The starting design is a 70-residue minibinder that rests a loop near its N-terminus and its first two helices against a bacterial protein, the putative oxidoreductase YjmC.

Target sequence: MLERFRVSDRDCIYIKEKRIRAAVETLFHKMGLDNRGAAAAADVLVKSDLMGVESHGVSNMLRRYIERYQAGTLNPSPEPTIVRETATTASVDGDGGLGIHIGAKMMGIAIEKARRSGMGAVSVSHSGHLGACGYFALQAAEADMIGVCMTGGFSGDNAAHGMVPTFGAQSRLGTNPIAWAAPAKNRAPFLFDVATTQVAGNKLILAERLKAELDPAWIARRDGTPIMEKGLVPEEFFLLPFGGTRENGSHKGYGFGIISAIMCQTLAGSGLQGKSTKWGNGHHFFAAYQIEAFCDLEEFKCNLDEALDRLANTPPAPGHERVIYPGQDEAEEFNKRTEEGIPYHTEVINWFHQIGKELNIAIDLPEQ

Starting design: SKWKRPPKELFAIFMLWYLKWLNTDDPDQKATYRDILLELLDAIEYEYDPNNPYEEAYYQTAKALYETTR

Modelled complex:
């Protein structure tokens, strides 16, 4: 994350993992999730915070999820149903379940199929927001497999801040992230988790809160024209595909955004219109590849360690301290925050106490 | 069954969240409430019977109100 988007230490309270995890689980229980479900949902958010992926952690996502449960647009007691299945694949109706609630079980199905048959993939429809895709890709890497996770789709005409096609003047895609992970031996696993937009939507929310300036070609005007000057987040904008402008390669980000939409929505049998795409409009894709089906697992892990070492030990260009590979910062941050606690803005902690009072439940977090 | 609601109830809930959207000046809350309104609109669209004129009216009214939040 760029330095100008980091929360000031003056405005932060450091909370140990166990304490924040318990507070999050308490709120999910109050919404009607059972113990296993509340623990599963909390684990996605808290591990994202431990890895420094705050855009998809407690601060940015928990309130939005609680409000959706309160609105009745998420099912707190989902019973996902396999509607198509082969030895290596399943298509699942998510029964309105939040993605962070059901996603680990869905990736678990893909992992089990890969263990038995070399590869496994699961398509999920009628679900809610998935949080950080990287959590689920890493789940497969922790099982010594290649992990893939996507969430997203084609956006409808109602989307205010979606991604425009290259040269487009209307939103047509979500942020459509793609996550990919591979296990190493002694090094942190390779973990690549990116939106296919030039900037993640949650980073824009943070920029607005901090009054931080955006860089050129991060976003477009409502007519699809890239904004080429630095400035604050405007009230109306569209997201650009990664690359920003066509001359800087935005057609590549646009192409990957379409791949995510196809794998998540179209592969699930969902068209652009109709009832199959409206209720619980979260679509997700999970895949796992059994490494030992392709080569010796120990040899793979050793070879990946060597490759990642070479990348990380690449002499940095002038003005940079070191080269890092995807997943390296997340692992370092995880260790640091496990030891020191997780920094939360005081505003987030105040919200916990506010919602606790509204729901008449005890919240065991520091008071202001 | 146990969590799904008929279109009339979904519309009533939609109206409560629309009032929340109207009554906040916080941009983050407005964006969040707008997202919730879209999810409720999608739920109404999924559940309603277009041959029932009351349910059609709930859907069309929610759709029109959602568009005012742009």
């Amino acid at each position: 994350m760029l330095e100008r988007f980091r929360v000031s230490d003056r405005d932060c309270i450091y909370i140990k993992e166990k304490r924040i995890r318990a507070a999050v689980e308490t709120l999910f229980h109050k919404m009607g999730l059972d113990n296993r479900g509340a623990a599963a949902a909390a684990d996605v958010l808290v591990k994202s915070d431990l890895m420094g992926v705050e855009s998809h952690g407690v601060s940015n996502m928990l309130r939005r999820y609680i409000e959706r449960y309160q609105a009745g647009t998420l099912n707190p007691s989902p019973e996902p149903t396999i509607v198509r299945e082969t030895a290596t694949t399943a298509s699942v109706d998510g029964d309105g379940g939040l993605g962070i609630h059901i996603g680990a079980k869905m990736m678990g199905i893909a992992i089990e199929k890969a263990r038995r048959s070399g590869m496994g993939a699961v398509s999920v429809s009628h679900s809610g927001h998935l949080g950080a895709c990287g959590y689920f890709a890493l789940q497969a890497a922790e099982a010594d497999m290649i992990g893939v996770c996507m969430t997203g789709g084609f956006s409808g005409d109602n989307a205010a801040h979606g991604m425009v096609p290259t040269f487009g003047a209307q939103s047509r895609l979500g942020t459509n992230p793609i996550a990919w992970a591979a296990p190493a031996k002694n090094r942190a696993p390779f973990l690549f988790d990116v939106a296919t937009t030039q900037v993640a939507g949650n980073k824009l929310i943070l920029a607005e809160r901090l009054k931080a300036e955006l860089d050129p070609a991060w976003i477009a005007r409502r007519d699809g024209t890239p904004i080429m000057e630095k400035g604050l987040v405007p009230e109306e904008f569209f997201l650009l595909p990664f690359g920003g402008t066509r001359e800087n390669g935005s057609h590549k980000g646009y192409g990957f955004g379409i791949i995510s939409a196809i794998m998540c929505q179209t592969l699930a049998g969902s068209g652009l219109q109709g009832k199959s795409t409206k209720w619980g409009n979260g679509h997700h894709f999970f895949a796992a590849y059994q490494i030992e089906a392709f080569c010796d697992l120990e040899e793979f892990k050793c070879n990946l360690d060597e490759a990642l070492d070479r990348l990380a030990n690449t002499p940095p260009a002038p003005g940079h301290e070191r080269v890092i590979y995807p997943g390296q910062d997340e692992a370092e941050e995880f260790n640091k925050r496990t030891e020191e606690g997780i920094p939360y803005h005081t505003e987030v902690i105040n919200w916990f106490h506010q919602i606790g009072k509204e729901l008449n439940i005890a919240i065991d977090l520091p008071e202001q | 069954s146990k969590w799904k609601r008929p279109p009339k109830e979904l519309f009533a809930i939609f109206m409560l969240w629309y009032l929340k959207w109207l009554n906040t000046d916080d941009p983050d809350q407005k964006a969040t409430y707008r997202d919730i309104l879209l999810e409720l609109l999608d739920a109404i669209e999924y559940e309603y019977d277009p041959n029932n004129p009351y349910e059609e009216a709930y859907y069309q009214t929610a759709k029109a109100l959602y568009e005012t939040t742009r």

In the binder's loop, Trp3 lies against the target's Leu74, Asn75, Asp95, Gly96 and Trp279. From helix 1, Ile13 and Trp17 cover part of a target helix around Ala71. Helix 2 runs from the target's Glu67 and Arg68, past Thr73, to Lys275 and Trp279.

All structures and binding effects described here are computed, and none has been measured. Each design is compared with its parent, the best design up to that point.

## Arginine at 43

What does Ala43Arg do in helix 2? Predicted binding is about unchanged, so the parent stays. Alanine packs against the target's Trp279, whereas arginine only grazes it, along with Gly72 and Thr73. The binder shifts, gaining backbone hydrogen bonds to the target's Asp93 and Asp95 while its Glu39 lets go of Thr73. These changes may cancel out.

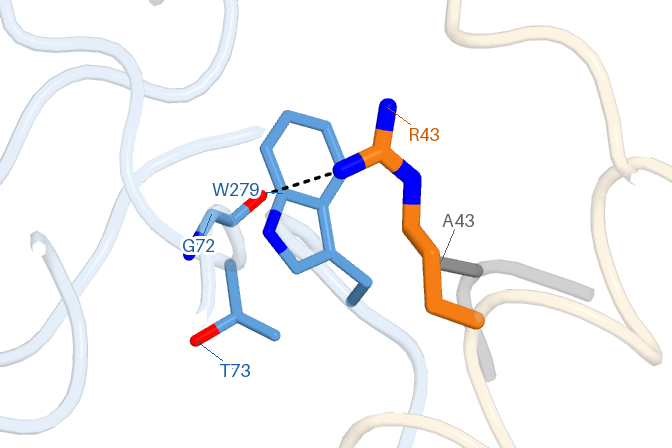
Ala43Arg near the target's Gly72, Thr73 and Trp279, with the old side chain gray, the new one orange and target residues blue. Dashes in these pictures mark polar contacts in a single prediction; the text goes by what most predictions agree on, which may be fewer bonds.

## Tyrosine at 39

How does Glu39Tyr fare? It is a poorer predicted binder and is dropped. In helix 2, the glutamate forms a salt bridge with the target's Arg68 and a hydrogen bond with Thr73. Tyrosine cannot keep the salt bridge, but this design's placement is too uncertain to show whether that is the cause.

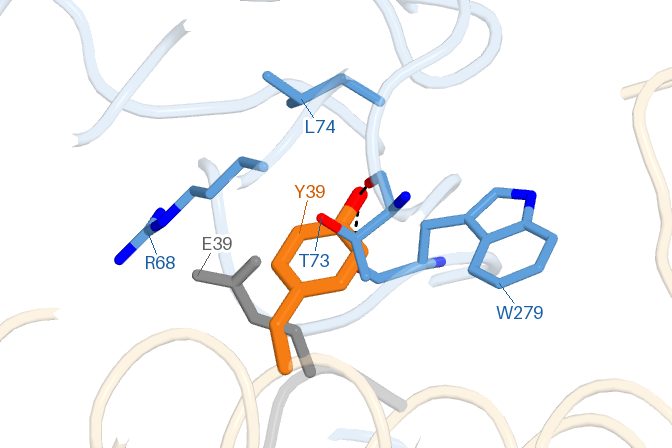
Glu39Tyr with the target's Arg68, Thr73, Leu74 and Trp279.

## Isoleucine at 17

What happens in helix 1 with Trp17Ile? The design draws level with the parent in silico and is not kept. The broad tryptophan ring covers the target's Glu67, Gln70 and Ala71, while the smaller isoleucine makes no lasting contact. The binder moves, and new backbone hydrogen bonds from its first residues to the target's Asp93 and Asp95 may compensate.

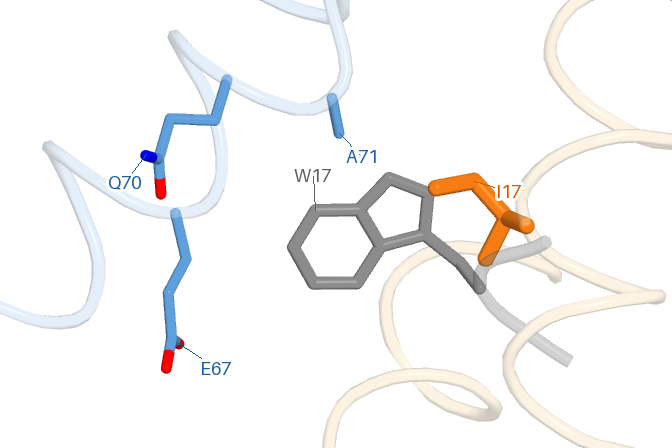
Trp17Ile beside the target's Glu67, Gln70 and Ala71.

## Isoleucine at 43

Does Ala43Ile change the prediction? Hardly, and the parent remains. The branched side chain leans on the target's Thr73, where alanine meets Trp279. Again the binder shifts toward backbone bonds with the target's Asp93 and Asp95 and gives up packing elsewhere. Neither larger side chain at 43 brings a net gain.

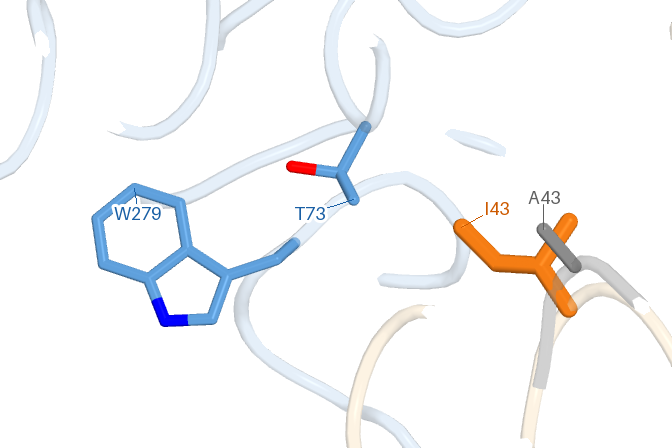
Ala43Ile with the target's Thr73 and Trp279.

## Arginine at 35

What comes of reversing a charge in helix 2 with Asp35Arg? The design is predicted to bind better and becomes the parent. Aspartate only brushes the target's Arg68. The longer, positive arginine packs against the target's Glu67 and forms a salt bridge with it, which plausibly outweighs the repulsion from nearby Arg63. The binder also resettles, bringing its Trp3 onto the target's Thr73 and drawing its Trp17 off Glu67 and Ala71, so the salt bridge may be only part of the explanation.

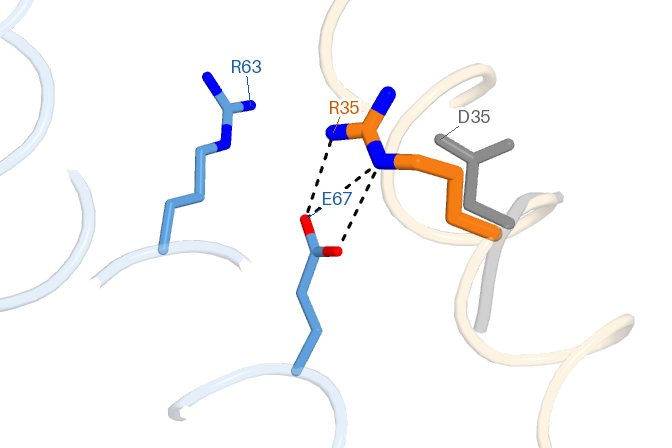
Asp35Arg with the target's Arg63 and Glu67, the old binder laid onto the new pose.

## Glutamine at 47

What is the effect of Glu47Gln? The design comes out far behind in the prediction and is discarded. This helix 2 glutamate packs against the target's Trp279. Glutamine is nearly the same shape but uncharged, and the model no longer places the binder reliably. The charge may matter, though the packing contact does not explain so large a drop.

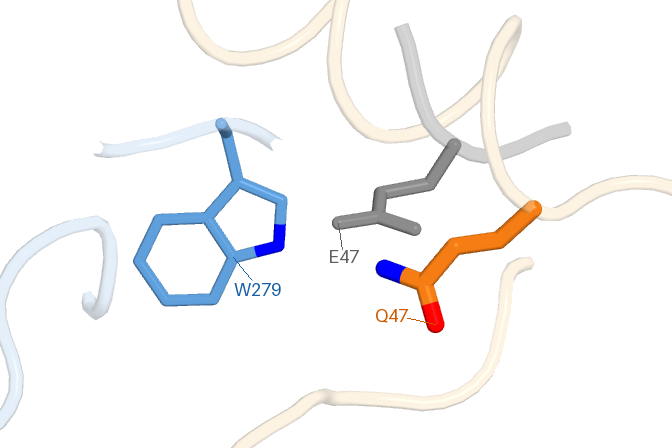
Glu47Gln next to the target's Trp279.

## Histidine at 17

How does Trp17His compare with the parent? It underperforms badly in silico and is set aside. In this parent, the tryptophan packs on the target's Gln70 and hydrogen bonds to its backbone. With histidine, no dependable binding position emerges. The smaller ring may fail to reproduce those contacts, but the earlier parent tolerates isoleucine, so any need for tryptophan seems to depend on the pose.

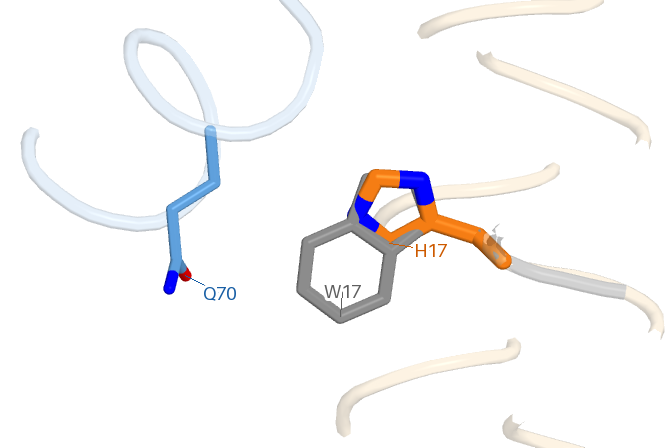
Trp17His at the target's Gln70, the variant laid onto the earlier design's pose.

## Lysine at 5

What follows from Arg5Lys in the binder's loop? Predicted binding is much worse, and arginine stays. It makes only a glancing contact with the target's Gly72, yet lysine leaves the binder without a well-defined placement. That contact does not account for the result. Since both residues are positive, arginine's reach or its flat, hydrogen-bonding tip may be what counts.

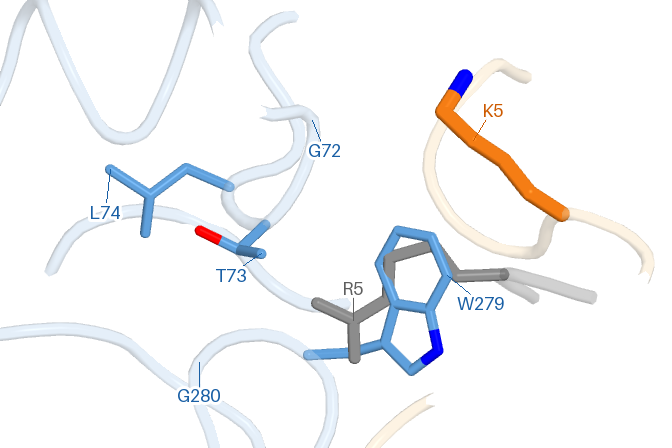
Arg5Lys with the target's Gly72, Thr73, Leu74, Trp279 and Gly280.

## Serine at 40

Where does Leu40Ser leave the design? It outperforms the parent in silico and takes its place. Leucine in helix 2 packs against the target's Ala71, while the small, polar serine scarcely reaches it. No new contact explains the gain. Less bulk may let the helix settle more comfortably, but that is conjecture.

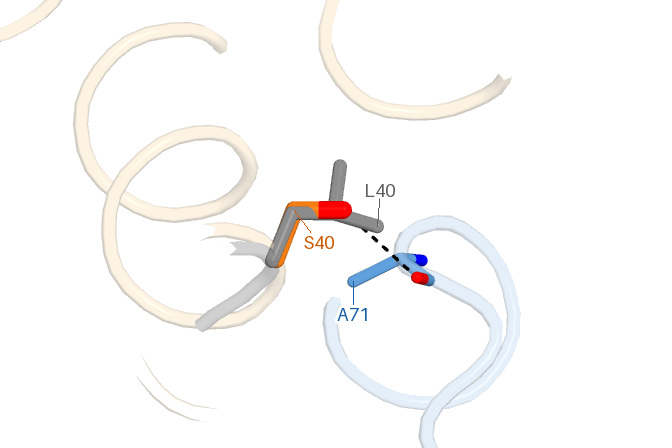
Leu40Ser opposite the target's Ala71.

## Phenylalanine at 39

What does Glu39Phe do on this parent? It gives a better predicted binder and is carried forward. Glutamate's salt bridge to the target's Arg68 gives way to a ring packed against both Glu67 and Arg68, whose long side chains offer a partly nonpolar surface. The binder's Arg5 also gains packing on the target's Thr73.

Tyrosine's poorer prediction shows that a ring alone is not enough. The difference could lie in its hydroxyl group or in the parent, which now carries Asp35Arg + Leu40Ser.

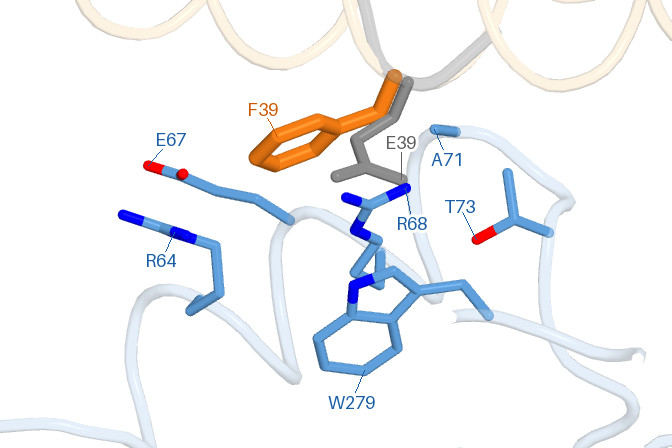
Glu39Phe with the target's Arg64, Glu67, Arg68, Ala71, Thr73 and Trp279.

## Alanine at 45

Does Glu45Ala make a difference? The prediction is essentially the same, so the mutation is left out. Glutamate in helix 2 only skims the target's Lys275. With alanine, the binder's backbone hydrogen bonds to that residue, to no net benefit. The acidic side chain appears dispensable.

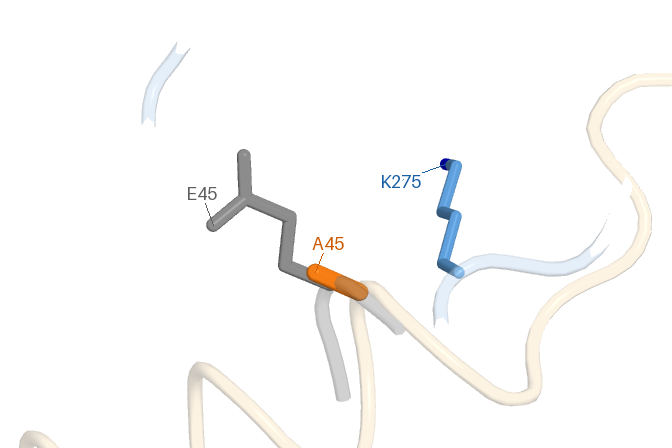
Glu45Ala near the target's Lys275.

## Asparagine at 10

How does Leu10Asn turn out? It is a far poorer predicted binder and is not retained. This helix 1 leucine lightly touches the target's Ala71 and Gly72, and asparagine just reaches Gly72. The larger change is at the binder's Arg5, which loses its hydrogen bonds to the backbone of the target's Thr73 and Trp279 and bonds to Gly72 instead. Leucine's nonpolar bulk may help position the binder's loop.

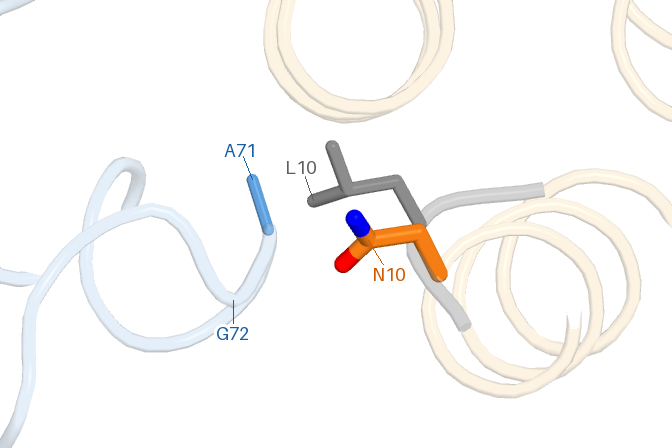
Leu10Asn with the target's Ala71 and Gly72.

## Lysine at 39

What happens with Phe39Lys? The design is predicted to bind worse, and phenylalanine remains. Lysine still packs on the target's Arg68 and replaces the ring's packing on Glu67 with a salt bridge. The binder's Asp42 also pairs with the target's Lys278, but its Arg5 comes away from Thr73 and Trp279. In this pose, phenylalanine's packing seems worth more than added charge pairs.

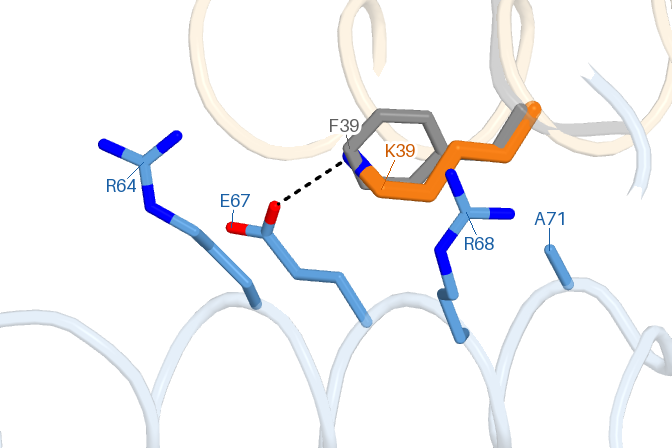
Phe39Lys with the target's Arg64, Glu67, Arg68 and Ala71.

## Leucine at 3

What does Trp3Leu do to the binder's loop? The design falls far behind in the prediction and is dropped. Tryptophan nestles among the target's Thr73, Leu74, Asn75, Asp95 and Gly96, with its backbone hydrogen bonded to Asp95. Leucine merely brushes the target's Thr73 and Gly280, and the binder's Arg5 loses its backbone partners too. The large, flat ring probably anchors the whole loop.

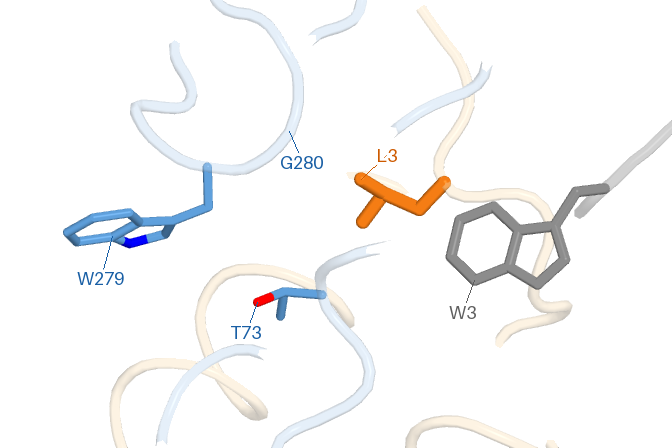
Trp3Leu with the target's Thr73, Trp279 and Gly280, the old binder laid onto the new pose.

## Leucine at 5

And how does Arg5Leu fare? It underperforms in silico, so the parent stands. Arginine links the backbones of the target's Thr73 and Trp279 through hydrogen bonds, which leucine's side chain cannot make. Leucine rests on the target's Gly72 instead, and a new salt bridge from the binder's Glu47 to the target's Lys278 evidently falls short of compensating. Together with the lysine result, this suggests that neither bulk nor charge alone replaces arginine.

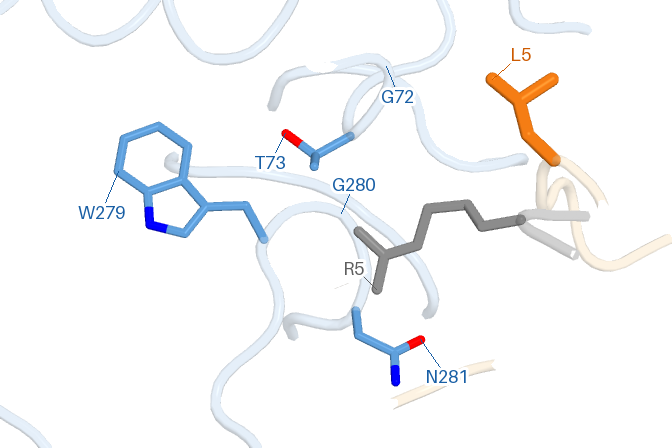
Arg5Leu with the target's Gly72, Thr73, Trp279, Gly280 and Asn281.

## Arginine at 2

What is the result of Lys2Arg? Predicted binding is poorer, and lysine is kept. In the binder's loop, lysine makes only faint contact with the target's Asp95, while arginine packs against His126. Meanwhile the binder's Arg5 slips from the target's Thr73 and Trp279 to Gly72. The new contact may pull the loop out of its better arrangement.

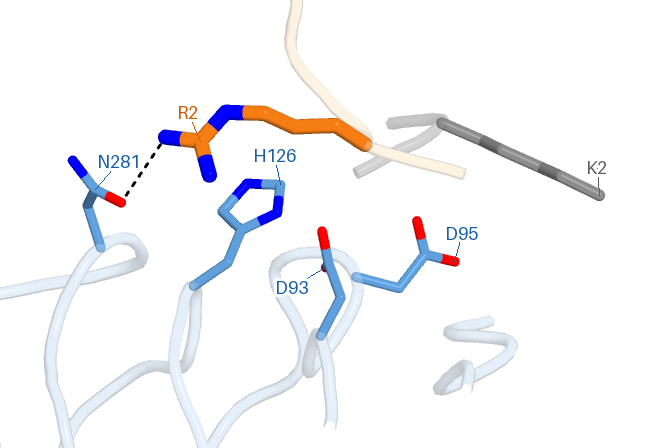
Lys2Arg with the target's Asp93, Asp95, His126 and Asn281.

## Histidine at 46

How does Tyr46His compare? It comes out behind in the prediction and is not adopted. Tyrosine in helix 2 lies against the target's Ser276, Thr277 and Asn281, whereas the shorter histidine only grazes Ser276, Trp279 and Asn281. Once more the binder's Arg5 moves to the target's Gly72. Tyrosine's reach probably steadies this end of the interface.

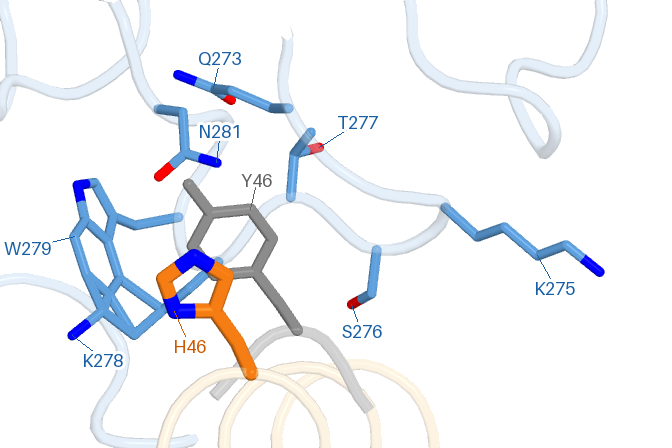
Tyr46His with the target's Gln273, Lys275, Ser276, Thr277, Lys278, Trp279 and Asn281.

## The resulting design

Which design is best overall? It carries Asp35Arg + Glu39Phe + Leu40Ser, all in helix 2, and is predicted to bind far better than the starting design, with a confidently modelled interface.

Its sequence is: SKWKRPPKELFAIFMLWYLKWLNTDDPDQKATYRRILLFSLDAIEYEYDPNNPYEEAYYQTAKALYETTR

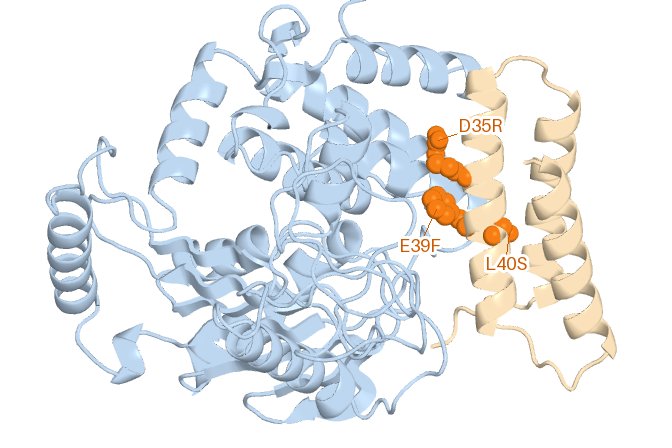
The final complex, with the target pale blue, the binder pale orange and the side chains that differ from the start as orange spheres.

## What the target wants

In the binder's loop, the predictions favor tryptophan at 3 to fill the site around the target's Leu74 and Asp95, and arginine at 5 to bond to the backbones of Thr73 and Trp279. Losing those arginine bonds is a recurring feature of poorer predicted binders, even when the mutation lies far along the chain.

Facing the target's helix, they favor arginine at 35 to pair with Glu67, phenylalanine at 39 to pack on Glu67 and Arg68, a small serine at 40 near Ala71, and, in this pose, tryptophan at 17 against Gln70. Tyrosine at 46 covers the target's loop around Ser276. The binder's Ile13 and Ile36 add packing, and its Gln29 and Thr32 hydrogen bond to the target's Glu358 and Arg63, though these positions are untested.

The predictions argue against shrinking the rings at 3 and 46, putting histidine at 17 or lysine at 39, and making position 10 polar with asparagine. They also warn against assuming that similar residues are interchangeable: Lys2Arg, Arg5Lys and Glu47Gln all lower predicted binding. Positions 43 and 45 tolerate the mutations tried but gain nothing from them.